# Editing a minibinder against a DUF2384 domain-containing protein

The target is a DUF2384 domain-containing protein from Gemmatimonadota.

Target sequence: MARTRSSAATSLRAAERLDSIASVLGSDAAVAEVLGVSRAQPGRWREGQAPDPENRDRIIGLDAVIALLSGFLAESSIPKWLNGVNAYLDNRRPISVLREGRVSDVIAAIEAQKSGGYA

Starting binder: DEDEEDDEDEEDEEDEEDDEDDNEDDEGKTKAEKLLSIMERLADLAEILERQLKKEMKKSGSPGKEIALLKAAISILKKKLPELFKVLKELQ

Backbone model:
């Protein structure tokens, strides 16, 4: 049967994160677009190819951003938020800001939006 | 406790006692396992941002806004972890 062998292998974690991201975004094509990589790249990572450090950080960042968004958005709303122009990001789309590796800006925008206009 | 994963596909899920917004098919993961996974995601990102913050603070002329944003993002992530841990304790 199964051995729950959590060896913490990096490739196994990349595949798990990619599955979570794809479940929310709807497709591997959408994942590749958000990450700014070729359409073949998510499959290679799932097959056990370790992402380079920059893409590893992007995968971790996107996965964490989705987790933060799930705390106040319905899951079906998350892709809309990522693709929508966001005033907290100088009218840029969060997906574009994430692609640039500026995940800290997106995290701050999420918190500002959650805390809202309540002073 | 390390169960063999033979037919754990059905007996261990509490199929709707949990969050049922749009994810009906739990593949055998418990609420606690899902929560730990979220906490790991946030912790890993916080470590990445701490490394970025250290690099930015070493740069001459680094913009103060970038440093402030990194610090704020790290603070947000690190504050969320205890909140999730509190929820995890309620599940046990």
């Amino acid at each position: 049967m199964a051995r729950t062998r959590s060896s913490a292998a990096t490739s196994l974690r990349a595949a798990e994160r990619l599955d979570s991201i794809a479940s929310v975004l709807g497709s591997d094509a959408a994942v590749a677009e958000v990450l700014g990589v070729s359409r073949a790249q998510p499959g290679r990572w799932r097959e056990g190819q370790a992402p380079d450090p920059e893409n590893r950080d992007r995968i971790i960042g996107l996965d964490a951003v989705i987790a933060l968004l799930s705390g106040f958005l319905a899951e079906s709303s998350i892709p809309k938020w990522l693709n929508g122009v966001n005033a907290y990001l100088d009218n840029r789309r969060p997906i574009s800001v994430l692609r640039e590796g500026r995940v800290s800006d997106v995290i701050a925008a999420i918190e500002a939006q959650k805390s809202g206009g309540y002073a | 406790d390390e169960d063999e994963e033979d037919d754990e596909d059905e007996e261990d899920e509490e199929d709707e006692e949990d969050d049922e917004d749009d994810n009906e098919d739990d593949e055998g993961k418990t609420k606690a396992e899902k929560l730990l996974s979220i906490m790991e995601r946030l912790a890993d990102l916080a470590e990445i941002l701490e490394r970025q913050l250290k690099k930015e603070m070493k740069k001459s002329g680094s913009p103060g806004k970038e440093i402030a944003l990194l610090k704020a993002a790290i603070s947000i992530l690190k504050k969320k972890l205890p909140e999730l841990f509190k929820v995890l304790k309620e599940l046990q």

All structures and binding outcomes here are computational predictions, and none has been measured.

## Trial 1: E40D/D44N

What happens when the binder's helix 2 has one acid shortened and another neutralized?

Result: The variant comes out behind in the prediction. Glu40 originally forms a salt bridge with the target's Arg13, and Asp44 with both Arg13 and Arg17. Asp40 holds no steady contact and Asn44 only grazes the target, suggesting that these arginines need negative charge within reach.

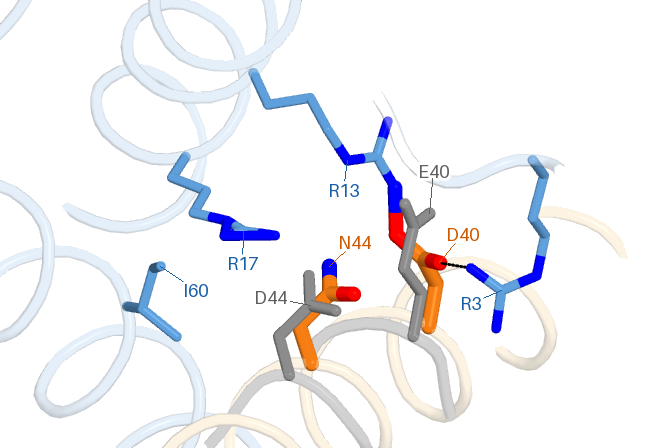
E40D/D44N near the target's Arg13, Arg17 and Ile60, with old side chains gray, new ones orange and target residues blue. Throughout, dashed lines are the polar contacts of just the one model drawn; the text follows the consensus of the predictions, so the two can differ.

## Trial 2: D3Y/R41W

How does the binder fare with aromatics in its N-terminal loop and helix 2?

Result: It is a far poorer predicted binder, with no reliable docked position. Asp3 has no steady contact to lose, whereas Arg41 packs against the target's Asp63 and pairs with its charge. Bulky, neutral tryptophan cannot make that salt bridge, so R41W is the likelier cause.

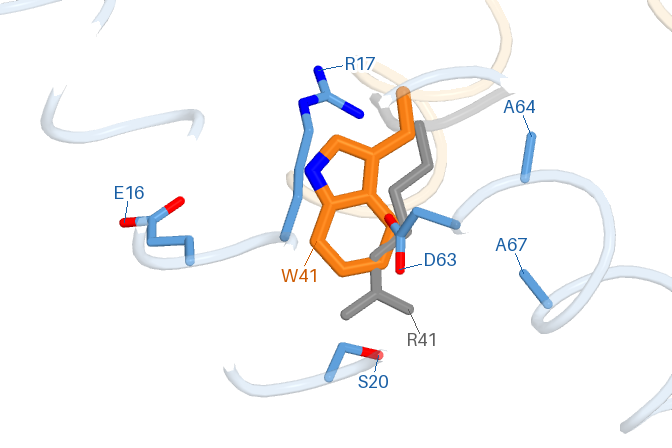
R41W near the target's Arg17, Asp63 and Ala67.

## Trial 3: D44K/L45R

What do two neighboring positive charges do in helix 2?

Result: Predicted binding is much weaker, and the model cannot place the binder confidently. Lysine replaces an acid facing the target's Arg13 and Arg17, inviting repulsion. Arginine replaces a leucine nestled against the target's Gly61, Ala64, Val103 and Ile107, where charge is probably costly to bury. Either could be responsible.

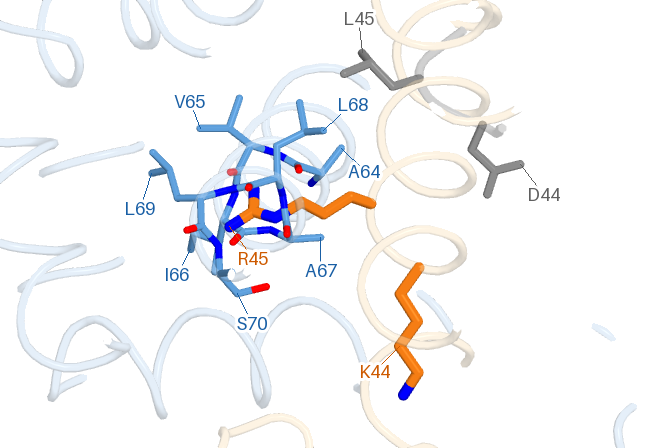
D44K/L45R laid onto the earlier design's pose, with target residues including Ala64, Ala67 and Leu68.

## Trial 4: I48K/L69Q

What if helices 2 and 3 each trade a hydrophobic residue for a polar one?

Result: The pair is predicted to be deleterious. Ile48 packs against the target's Asp57 and Ile60, while Lys48 gains a salt bridge to Asp57 but loses Ile60. Gln69, like the leucine, only brushes the target. The binder shifts, moving its Leu45 from the target's Gly61 to Ile60. The new charge pair may not repay the disturbed packing.

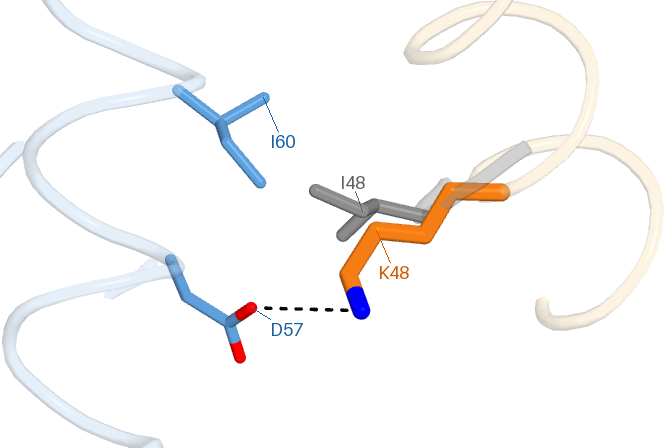
I48K beside the target's Asp57 and Ile60.

## Trial 5: E5R/L69F

How does a charge reversal in the N-terminal loop combine with a ring in helix 3?

Result: The prediction is about level with the starting design. Position 5 stays free of steady contacts. Phe69 packs against the target's Asp105 and Ala108, which leucine only skims, and the binder shifts. The ring appears to be tolerated, but added contact brings no evident gain.

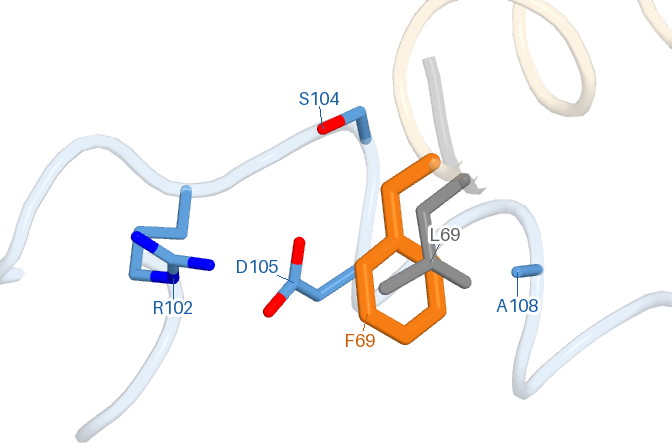
L69F near the target's Ser104, Asp105 and Ala108.

## Trial 6: D7E

Does lengthening an acid in the N-terminal loop matter?

Result: The edit is predicted to be neutral. Neither Asp7 nor Glu7 engages the target, and the charge is unchanged. The binder's Leu77 loses contact with the target's Leu68, at no apparent cost.

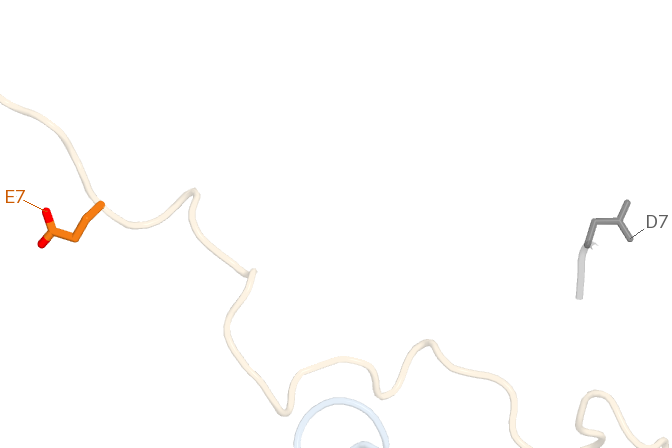
D7E, with the old binder laid onto the new pose and no target residue close enough to draw.

## Trial 7: I76R/K80E

What follows when helix 3 gains an arginine and has a lysine turned into an acid?

Result: This design is a poorer predicted binder. Ile76 packs against the target's Ile107 and Glu111. Arg76 forms a salt bridge with Glu111, but gives up Ile107 and sits near the target's positive Lys114. Glu80 removes Lys80's like-charge encounter with Lys114 without finding a partner, and the binder's Leu45 loses the target's Gly61. Nonpolar packing plausibly matters more here than the new bridge.

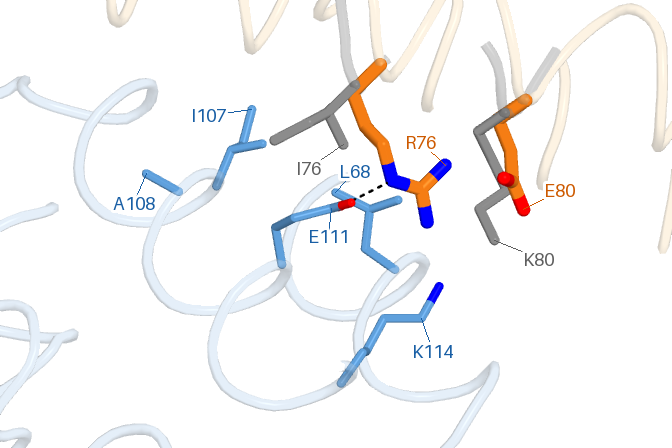
I76R/K80E near the target's Ile107, Glu111 and Lys114.

## Trial 8: D26F

What does swapping an acid for phenylalanine do in helix 1?

Result: It comes out ahead in the prediction and becomes the current lead. Neither Asp26 nor Phe26 makes a steady contact with the target, so the contacts do not explain the gain.

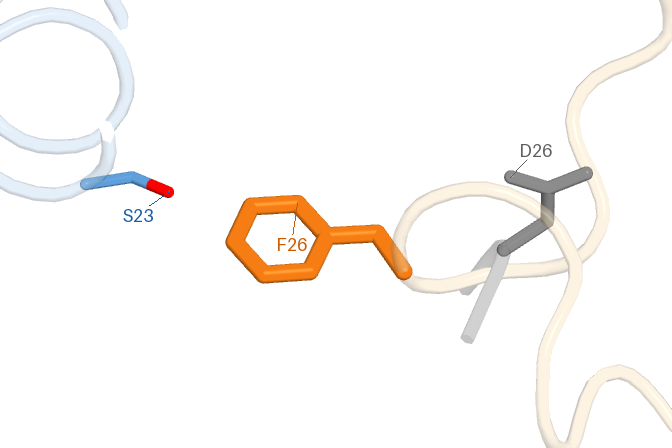
D26F near the target's Ser23.

## Trial 9: L45H/L49D

How does helix 2 respond when two leucines become histidine and aspartate?

Result: The variant falls far behind the current lead in the prediction and has no dependable binding position. Leu45 sits against the target's Gly61, Ala64, Val103 and Ile107, and Leu49 lightly touches Val103, Ser104 and Ile107. A polar ring and an acid probably suit this largely nonpolar patch poorly, though their effects cannot be separated.

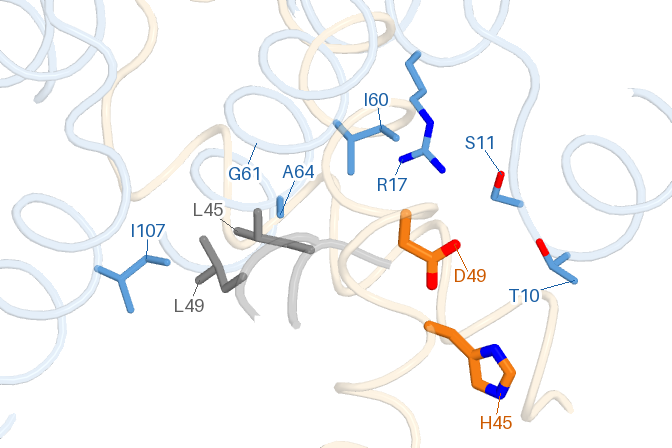
L45H/L49D laid onto the earlier design's pose, near the target's Ile60, Gly61, Ala64 and Ile107.

## Trial 10: L45V/A73K

What about a smaller side chain in helix 2 and a longer, charged one in helix 3?

Result: Predicted binding weakens greatly. Of leucine's target partners, Val45 keeps only Ile107. Lys73 gains a hydrogen bond to the target's Ser104 and a salt bridge to Asp105, but loses alanine's contact with Ile107. The binder shifts, and its Ile76 leaves the target's Ile107 and Glu111. The added polar contacts seem unable to offset the loosened core.

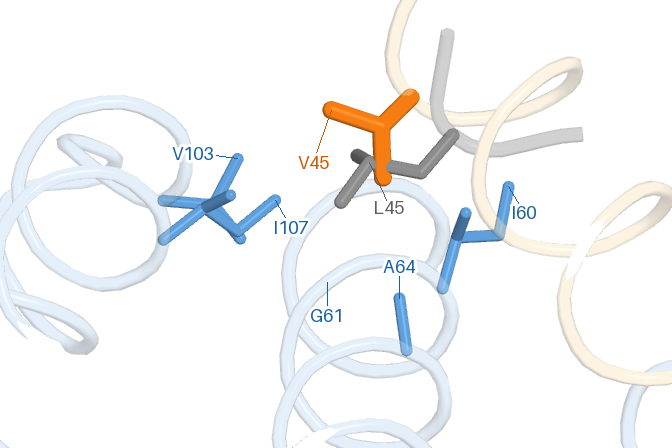
L45V among the target's Gly61, Ala64, Val103 and Ile107.

## Trial 11: L69I/I76P

How does helix 3 take an isoleucine and a proline?

Result: Together they are predicted to be strongly deleterious. Ile69 rests more fully than leucine on the target's Ser104 and Asp105. Pro76, however, keeps Glu111 and loses Ile107, while the binder's Leu45 loses the target's Gly61. Proline also lacks the backbone hydrogen-bond donor a helix uses, making it the likelier source of the loss.

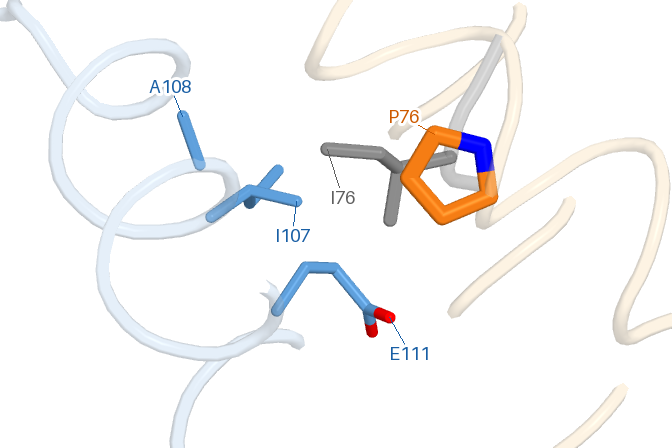
I76P beside the target's Ile107, Ala108 and Glu111.

## Trial 12: L69V/A73L

What if helix 3 loses bulk at one position and gains it a turn later?

Result: This is a much poorer predicted binder, with no trustworthy docking. Leu69 only grazes the target, whereas Ala73 fits against the target's Ser104 and Ile107. Leucine may be too large there. Lysine at 73 also accompanies a large loss, though neither edit is tested alone.

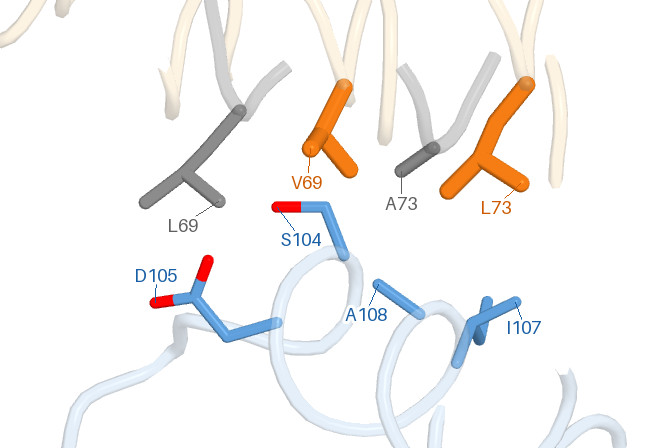
L69V/A73L near the target's Ser104, Asp105, Ile107 and Ala108.

## Trial 13: I38R/L42F

What do an arginine and a phenylalanine do one turn apart in helix 2?

Result: Predicted binding is stronger, and both edits join D26F in the current lead. Where Ile38 packs against the target's Ala67, Arg38 hydrogen-bonds to that residue's backbone and to Ser70. Phe42 keeps leucine's contact with the target's Leu68 and trades Ala64 for Ala67, while the binder's Arg41 picks up Ala64. The hydrogen bonds, the broader nonpolar ring or both could account for the gain.

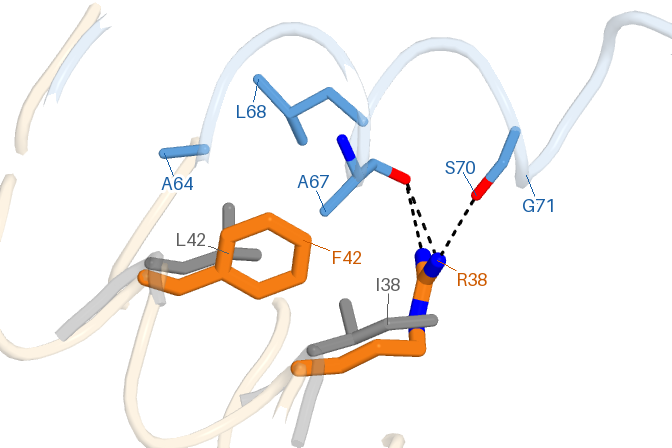
I38R/L42F near the target's Ala64, Ala67, Leu68 and Ser70.

## Trial 14: N23L/L45Y

How does a leucine in helix 1 combine with a tyrosine in helix 2?

Result: The pair is predicted to be beneficial, and both edits enter the current lead. Position 23 makes no steady contact before or after. Leu45 by now touches the target's Gly61, Ala64 and Val103, and Tyr45 adds Ile60 and Ile107. The binder shifts, settling its Leu69 onto the target's Ser104 and Asp105, while its Arg38 lets go of Ser70 and its Arg41 of Ala64. A large, mostly nonpolar ring plausibly fills this patch better, although N23L may contribute.

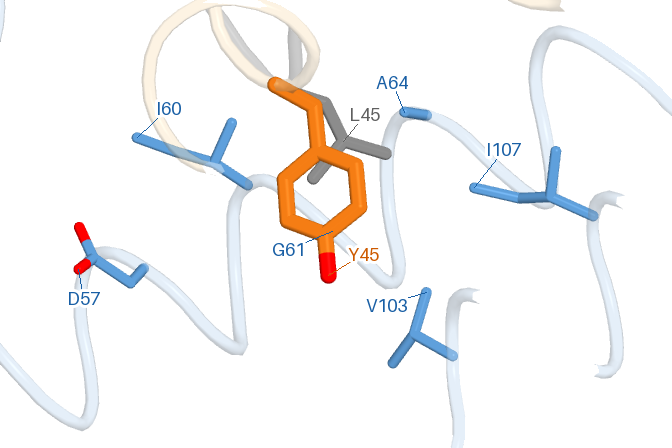
L45Y among the target's Ile60, Gly61, Ala64, Val103 and Ile107.

## Trial 15: R41Y/D44Q

What happens when two opposite charges in helix 2 become neutral?

Result: The design comes out far behind in the prediction. Tyr41 packs against the target's Arg17 and Asp63 but cannot keep arginine's salt bridge to Asp63. Gln44 reduces aspartate's bridge with Arg17 to a hydrogen bond. The binder's Arg38 also loses its backbone hydrogen bond, and its Leu69 lifts away. Keeping contact without complementary charge appears insufficient.

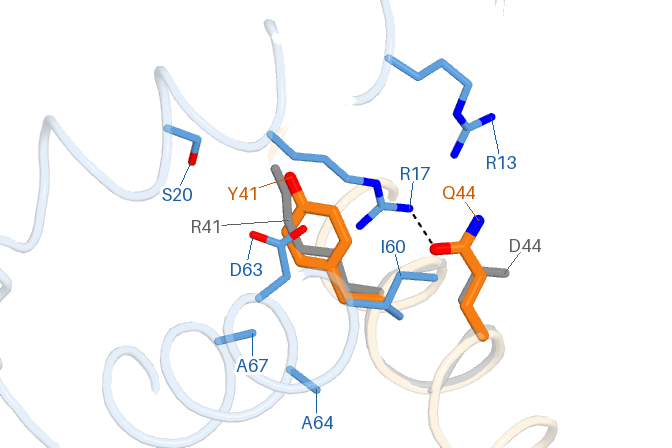
R41Y/D44Q near the target's Arg13, Arg17 and Asp63.

## Trial 16: D19E/R41Y

How does the same tyrosine fare with Asp44 retained and an acid lengthened in helix 1?

Result: Predicted binding is again much weaker. Position 19 stays clear of the target, and Tyr41 once more forfeits the salt bridge to the target's Asp63. The binder shifts, losing Arg38's hydrogen bond and some helix 3 packing. With Asp44 still present, suspicion falls on the removal of Arg41.

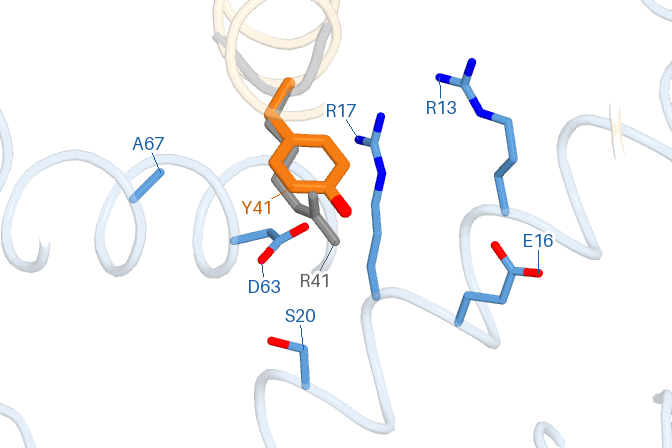
R41Y near the target's Arg13, Arg17 and Asp63.

## Trial 17: D9E/D19E

What comes of lengthening acids in both the N-terminal loop and helix 1?

Result: Predicted binding is essentially unchanged, so the current lead stands. Neither position contacts the target steadily, before or after. D19E appears harmless here, which further implicates R41Y in trial 16.

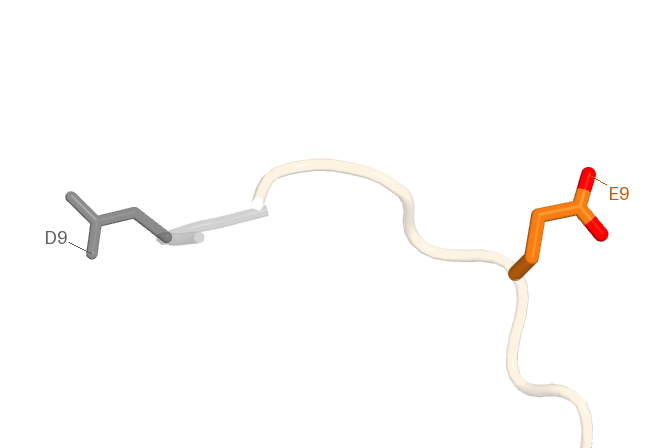
D9E, with the old binder laid onto the new pose and no target residue near enough to show.

## What the target wants from a binder

The best design comes from trial 14 and carries N23L/D26F/I38R/L42F/L45Y. It is a far better predicted binder than the start, with a confidently modelled interface.

Final binder: DEDEEDDEDEEDEEDEEDDEDDLEDFEGKTKAEKLLSRMERFADYAEILERQLKKEMKKSGSPGKEIALLKAAISILKKKLPELFKVLKELQ

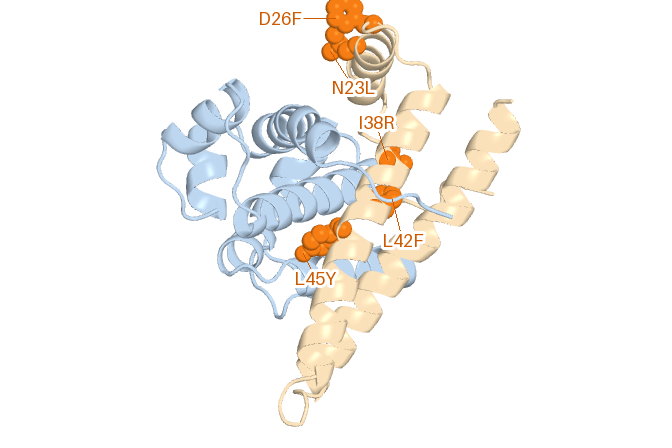
The whole final complex, with the target pale blue, the binder pale orange and the side chains that differ from the start as orange spheres.

The predictions favor a well-filled, largely nonpolar core. On the binder's helix 2, Tyr45 spans the target's Ile60, Gly61, Ala64, Val103 and Ile107, Phe42 covers Ala67 and Leu68, and Ile48 meets Asp57 and Ile60. On helix 3, a small Ala73 and the hydrophobic Ile76 and Leu77 all pack against the target's Ile107, while position 69 tolerates leucine or phenylalanine.

Around that core, they favor matched charges: the binder's Glu40 with the target's Arg13, Asp44 with Arg17 and, most clearly, Arg41 with Asp63. The binder's Arg38 adds a hydrogen bond to the target's Ala67 backbone. The contacts reveal no role for the binder's Leu23 or Phe26.

Most edits come in pairs, so individual assignments remain inferences. Still, the predictions argue against aromatics at binder position 41, loss of the acid at 44, a small, charged or histidine side chain at 45, bulk at 73 and proline at 76. They also discourage giving up nonpolar packing for a new salt bridge, a trade seen at 48, 73 and 76, each time in a poorer predicted binder.